The target is the addiction module toxin RelE from Nitrospirota, or possibly one domain of it.

Target sequence: MMWVVQYDERLEEWLETIPADIKAKVLRIVDMLIMFGPHHVREPYVKHVEGQRKLFEIRAKGKDGIARVFYCTISGQRIVLLHGFMKKTVETPKREIDIAIKRMQEVTHG

Starting binder, an 83-residue minibinder: DEEEEEELEEKKEELSILIKMLKFLADQLSDALAEYIKYVLAGDEEAEGKMKEVADEIDDIKQDIKYLMKQIDGKIIEILEEQ

Predicted starting complex, target first:
Amino acid sequence: MMWVVQYDERLEEWLETIPADIKAKVLRIVDMLIMFGPHHVREPYVKHVEGQRKLFEIRAKGKDGIARVFYCTISGQRIVLLHGFMKKTVETPKREIDIAIKRMQEVTHG
Amino acid sequence: DEEEEEELEEKKEELSILIKMLKFLADQLSDALAEYIKYVLAGDEEAEGKMKEVADEIDDIKQDIKYLMKQIDGKIIEILEEQ
Repeated sequence: MMWVVQYDERLEEWLETIPADIKAKVLRIVDMLIMFGPHHVREPYVKHVEGQRKLFEIRAKGKDGIARVFYCTISGQRIVLLHGFMKKTVETPKREIDIAIKRMQEVTHG
Repeated sequence: DEEEEEELEEKKEELSILIKMLKFLADQLSDALAEYIKYVLAGDEEAEGKMKEVADEIDDIKQDIKYLMKQIDGKIIEILEEQ
């Protein structure tokens, strides 16, 4: 069973700005999502966003930080990477979640 | 009964997927080790920086493999307890 991954252009640009080891970890987790599907890629790599049925968060730890990358699942076995940020606090700020939700709505409706 | 047989087959399928994940990570580790050795042999200042980055990647992949091995062990125990 093969999944198709799409990248929001703004996320793709952001990925070029983060530490190489963290970017490599993000891409490795994405490869696992493609190969095995979202049902089999779980904690510690991925966490479901509470209150958002189709929204998930990749957690990619590197030497000097943690990147968090939001993605959603849509029909047709598609995964869309929406938004990413470098963790500055233990909790994910509401602002970052709201950006991801807005972008998820863009790909769901068009 | 039929429900128990279905559950056992699902656990066996999950184990198969975990083993395929292990193969994927092992291939990733092998590629990283080859790249590390390439930079060690090159020996210049640029290679030294990349060598450190690849070493960090190797450690991360090893941690992922360790975690995955624990998941595989647990699934094997579940299957054996149902036989």

The site comprises helical target residues between A20 and H40, the loop from V41 to Y45, and K63 in another loop. The binder faces it with two helices. All structures and binding changes here are computed, not measured. Each mutant alters the binder and is compared with the reference, the best design so far, which stays in place unless a replacement is stated.

## Mutant 1: I17->Q + F24->Y

In the binder's first helix, I17 rests on target H40, and F24 lies against target R28, D31, M32, M35 and F36. Following I17->Q + F24->Y, the complex shows impaired predicted binding. No reliable pose emerges. Both mutations add polarity to packing side chains, and either could be responsible.

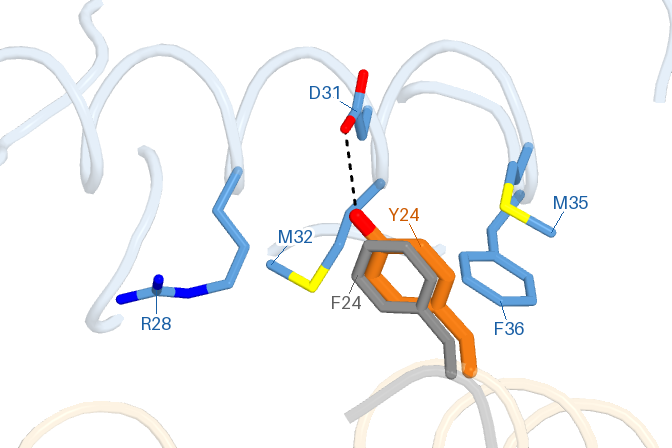
F24->Y near target R28, D31, M32, M35 and F36, with the old side chain gray, the new one orange and target residues blue. Dashes in these pictures mark polar contacts in a single prediction; the text goes by what most predictions agree on, which may be fewer bonds.

## Mutant 2: E53->F + Y67->D

In the second helix, binder E53 has no steady partner, while Y67 touches target P44 and hydrogen-bonds to the backbone of target E43. With E53->F + Y67->D, predicted binding is about the same. The pose is uncertain, however, so this is weak evidence that Y67 is dispensable.

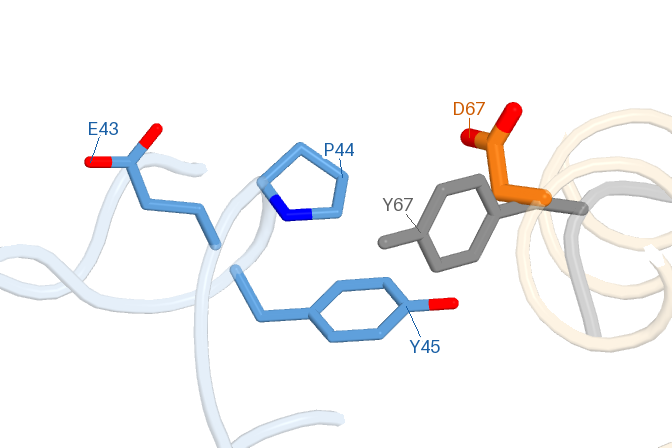
Y67->D near target E43, P44 and Y45.

## Mutant 3: I17->R

Arginine replaces the isoleucine that meets target H40. I17->R is predicted to be unfavorable for binding. The model finds no dependable pose, and a long, charged side chain probably suits this small packing contact poorly.

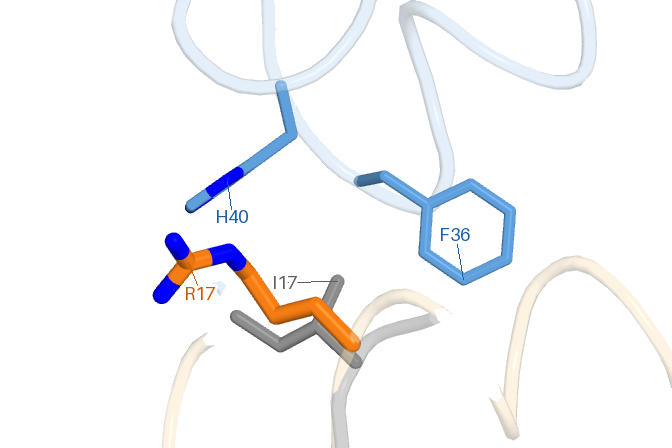
I17->R, laid onto the reference pose, near target F36 and H40.

## Mutant 4: I17->V + D56->L

Binder I17 contacts target H40, whereas D56, in the second helix, only grazes target K63. Following I17->V + D56->L, the complex shows improved predicted binding, and this mutant becomes the reference. V17 keeps the H40 contact, and L56 packs against K63, plausibly along the lysine's hydrocarbon stem. Their contributions cannot be separated.

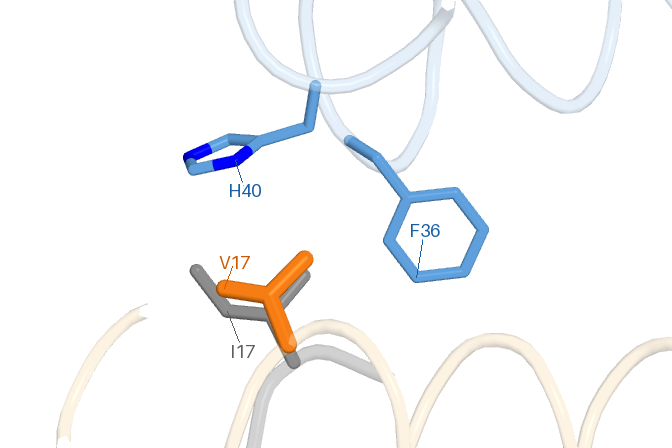
I17->V near target F36 and H40.

## Mutant 5: E14->D + F24->N

Binder E14, in the first helix, forms a salt bridge with target R42, and F24 covers the patch around target M32 and M35. With E14->D + F24->N, predicted binding suffers greatly. No trustworthy pose remains. The shorter acid may miss R42, and asparagine offers little of the ring's nonpolar surface.

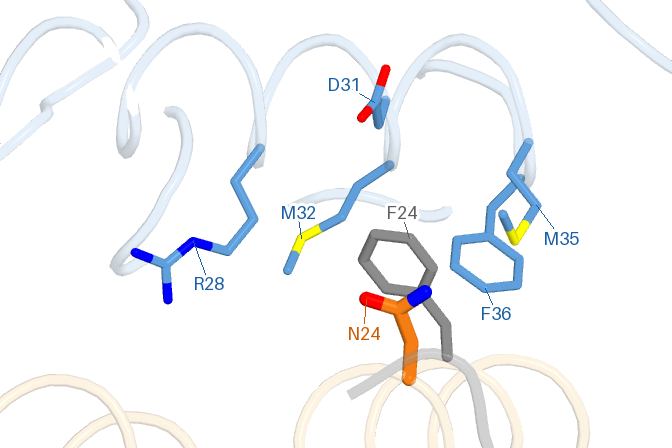
F24->N near target R28, D31, M32, M35 and F36.

## Mutant 6: M21->E

Binder M21, in the first helix, lies against target F36 and H40. M21->E is predicted to be strongly unfavorable for binding. The binder can no longer be placed with confidence. Burying a carboxylate against these rings probably strips it of water without compensation.

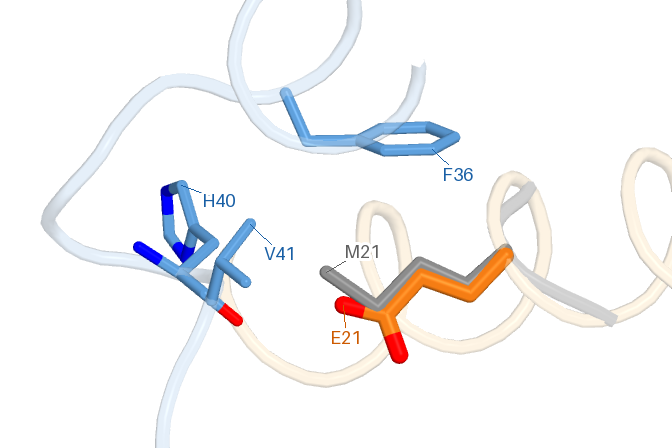
M21->E, laid onto the reference pose, near target F36, H40 and V41.

## Mutant 7: G74->N

Binder G74, late in the second helix, makes no lasting target contact. Following G74->N, the complex shows essentially unchanged predicted binding. N74 also stays clear of the target, which likely explains the indifference. Binder Y67 regains its hydrogen bond to the target E43 backbone, without evident benefit.

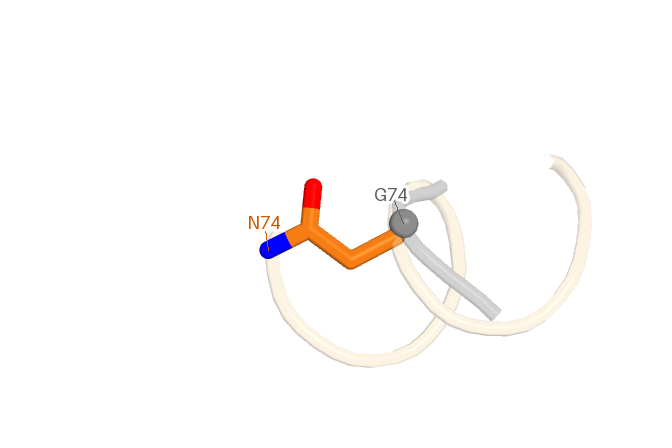
G74->N, with no target residue close enough to be drawn.

## Mutant 8: K20->M + F24->V

Binder K20, in the first helix, brushes target F36, beside the broad contact made by F24. With K20->M + F24->V, predicted binding suffers severely. The pose is unresolved. Valine is nonpolar but may be too small to replace the ring, although M20 could share the blame.

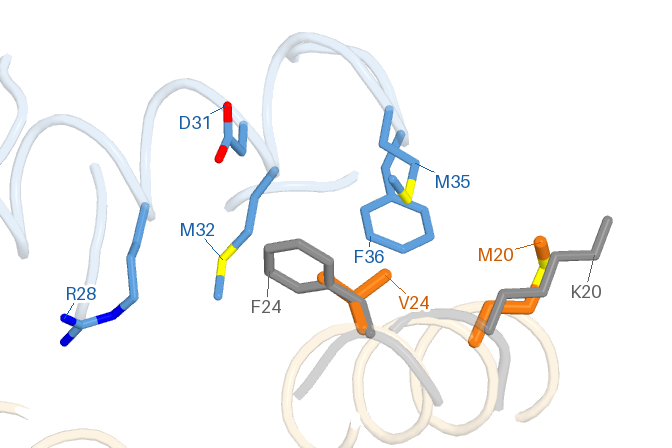
F24->V and K20->M near target R28, D31, M32, M35 and F36.

## Mutant 9: E57->I

Binder E57, in the second helix, forms a salt bridge with target R28. E57->I is predicted to be highly favorable for binding, and the mutant becomes the reference. I57 packs against target D21 and A24, and binder E53 now reaches target A20. A close nonpolar fit over alanine's small side chain appears to be worth more than the exposed ion pair.

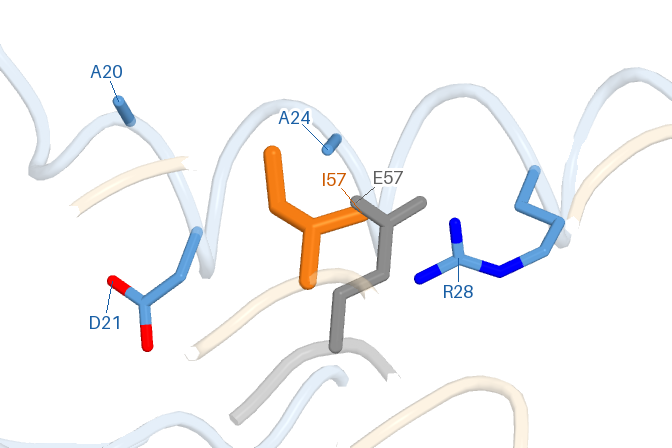
E57->I near target A20, D21, A24 and R28.

## Mutant 10: L56->Y + I57->E

Binder L56 touches target D21 and K63, and I57 touches target D21 and A24. Following L56->Y + I57->E, the complex shows greatly impaired predicted binding. Y56 meets target G62 and K63, hydrogen-bonding to the G62 backbone. E57 recovers its salt bridge with target R28, but binder E53 leaves target A20. Reversing the previous gain probably explains much of the loss, leaving the effect of Y56 unknown.

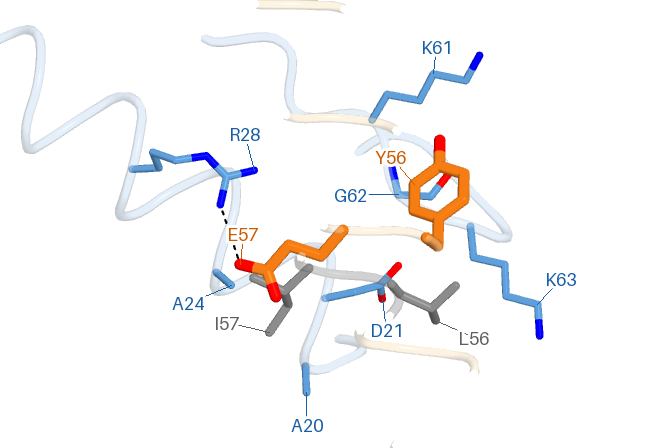
L56->Y and I57->E near target A20, D21, A24, R28, K61, G62 and K63.

## Mutant 11: D60->G + L68->I

In the second helix, binder D60 forms salt bridges with target K25 and R28, while L68 has no steady partner. With D60->G + L68->I, predicted binding improves, and this mutant becomes the reference. G60 only skims target R28, and I68 only skims target Y45. Elsewhere, binder L25 packs against target R28, binder D64 against target K25, and binder Y67 hydrogen-bonds to the target E43 backbone. Removing the aspartate may let the helices settle closer, though neither mutation is tested alone.

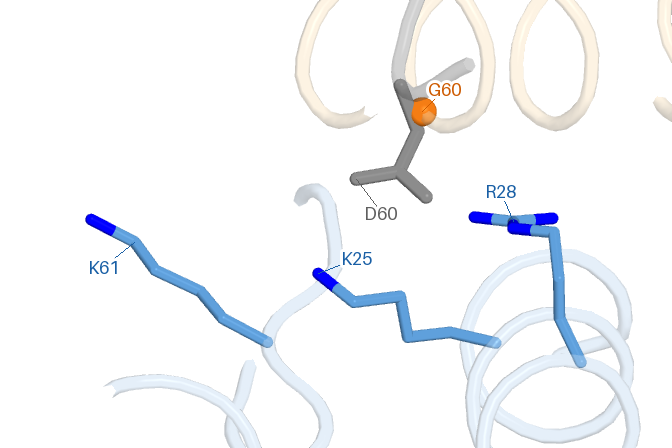
D60->G near target K25, R28 and K61.

## Mutant 12: G60->W

Binder G60 makes only a glancing contact with target R28. G60->W is predicted to be very unfavorable for binding. No convincing pose is found, suggesting that a gap able to hold aspartate has no room for an indole ring.

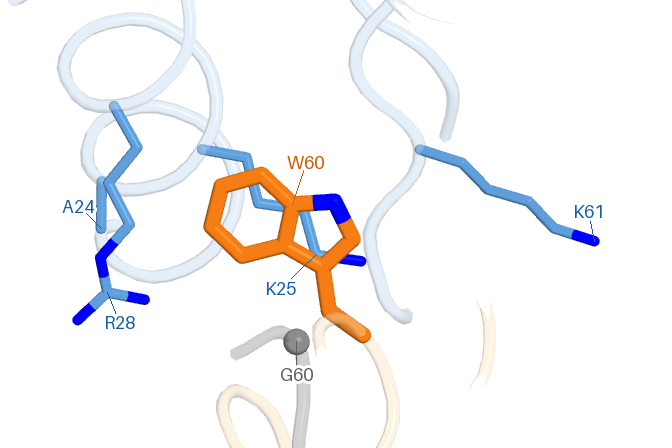
G60->W near target A24, K25, R28 and K61.

## Mutant 13: Q28->V + Y67->F

Binder Q28, in the first helix, grazes target R28. Binder Y67 rests on target P44 and Y45 and bonds to the E43 backbone. Following Q28->V + Y67->F, the complex shows sharply impaired predicted binding. The pose changes, with V28 on target Y45 and F67 on target M35 and F36. The tyrosine hydroxyl may help set the orientation, but its earlier loss alongside E53->F cost little, so V28 may also matter.

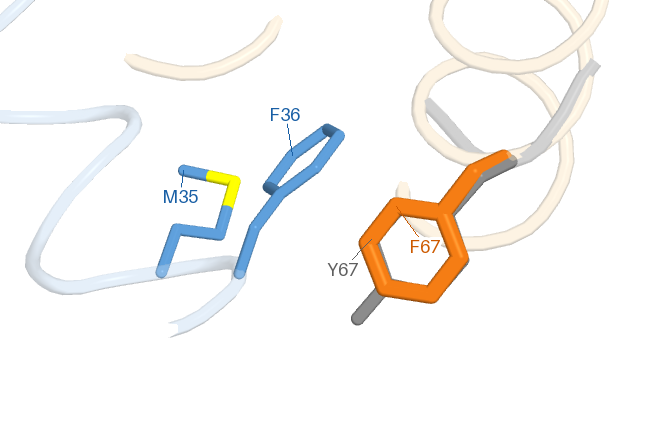
Y67->F, with the old binder laid onto the new pose, near target M35 and F36.

## Mutant 14: K20->G + E81->A

Binder K20 now packs against target F36, while E81, near the C-terminus, has no steady contact. With K20->G + E81->A, predicted binding is largely unaffected. G20 scarcely reaches F36 and A81 remains off the interface, so the lysine contact seems peripheral.

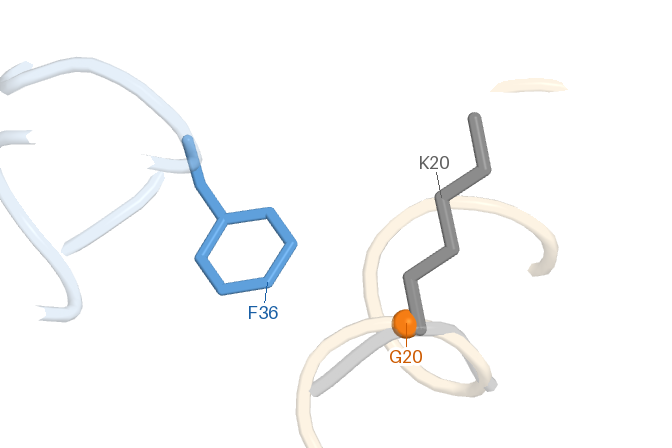
K20->G near target F36.

## Mutant 15: E53->D + D64->Y

Binder E53 touches target A20. Binder D64, in the second helix, forms salt bridges with target K25 and R28 and hydrogen-bonds to target Y45. E53->D + D64->Y is predicted to be strongly unfavorable for binding. No reliable pose survives. Placing a bulky neutral ring in this charged network is the likelier cause, although shortening E53 may contribute.

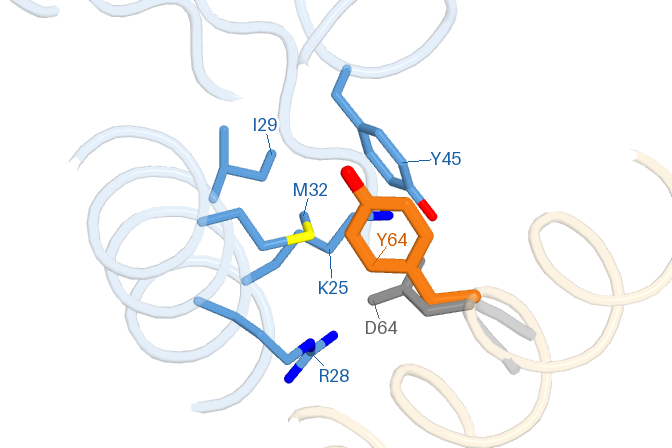
D64->Y, laid onto the reference pose, near target K25, R28, I29, M32 and Y45.

## Mutant 16: K20->G

The binder lysine lying against target F36 is now replaced alone. Following K20->G, the complex shows about the same predicted binding. The F36 contact fades, and binder L25 shifts from target R28 to M32. The lysine side chain apparently contributes little.

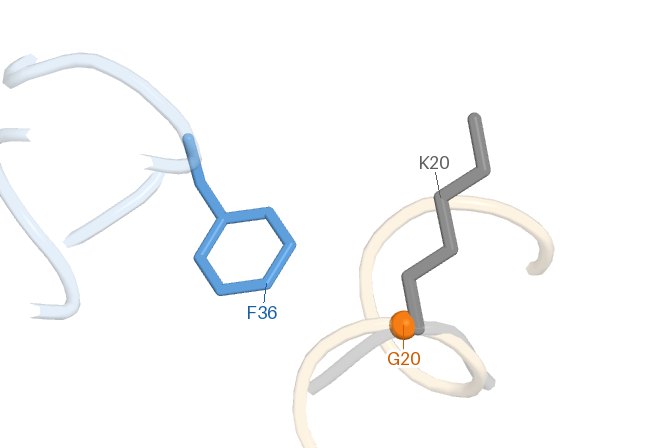
K20->G near target F36.

## Mutant 17: K20->R + I57->L

Binder K20 meets target F36, and I57 sits on target D21 and A24. With K20->R + I57->L, predicted binding suffers greatly. R20 retains the F36 contact and binder L25 gains target M32, but L57 makes only faint contact with target A24 and R28. Since position 20 tolerates glycine, leucine is the likelier cause, perhaps because it branches farther from the backbone than isoleucine.

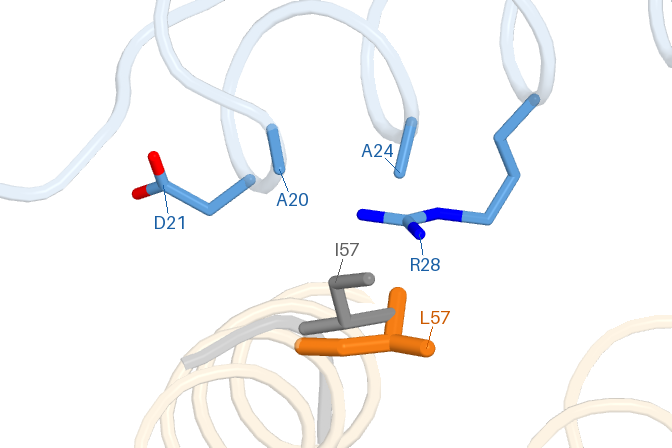
I57->L near target A20, D21, A24 and R28.

## Mutant 18: K20->G + Y36->K

Binder K20 packs against target F36, while binder Y36, in the first helix, has no steady partner. K20->G + Y36->K is predicted to be roughly neutral for binding. G20 only brushes F36, K36 stays off the target, and binder Q28 replaces L25 against target R28. Neither mutated position appears important to the interface.

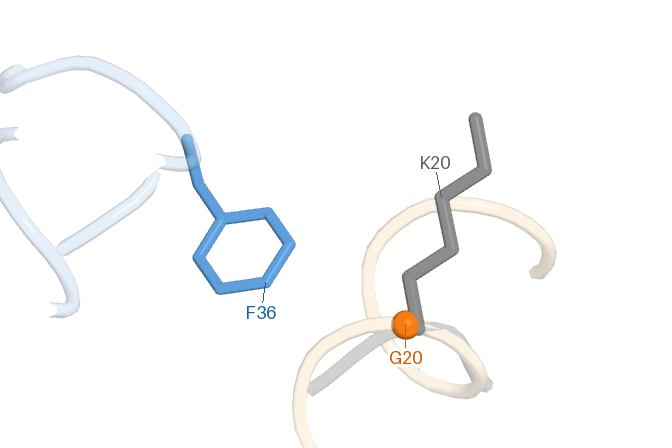
K20->G near target F36.

## What the target favors

The best design is mutant 11, which carries I17->V + D56->L + E57->I + D60->G + L68->I. Its modelled interface is confident, and it is predicted to bind far better than the starting binder.

Final sequence: DEEEEEELEEKKEELSVLIKMLKFLADQLSDALAEYIKYVLAGDEEAEGKMKEVALIIDGIKQDIKYIMKQIDGKIIEILEEQ

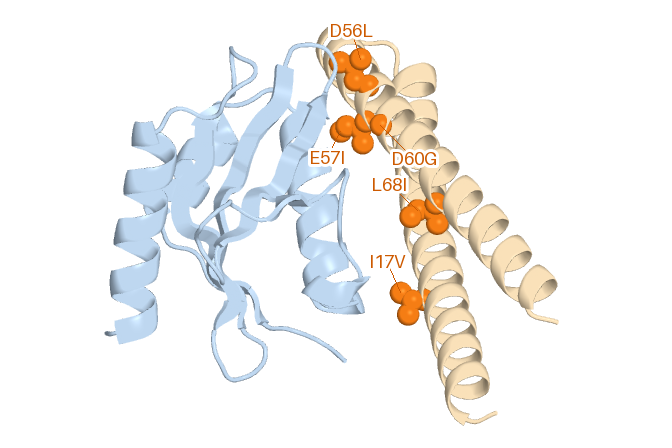
The final complex, with the target pale blue, the binder pale orange and side chains that differ from the start as orange spheres.

On the binder's first helix, the predictions favor nonpolar side chains: V17 and M21 against target F36 and H40, and F24 over the patch around target M32 and M35. Charge at 17 or 21 is disfavored. Every mutant replacing F24 also fares worse, though each carries a second mutation.

On the second helix, the clearest predicted gain is isoleucine at 57, against target D21 and A24, where glutamate and probably leucine serve poorly. The predictions also favor leucine at 56 against target K63 and a small residue at 60, both introduced in paired mutations, and they reject tryptophan at 60. Binder D64 appears worth keeping for its links to target K25, R28 and Y45, as does Y67, less certainly, for the E43–Y45 loop. Binder positions 20, 36, 74 and 81 show some tolerance. Overall, the predictions favor close nonpolar packing around a well-placed acid, and a salt bridge is not worth keeping where it prevents that fit.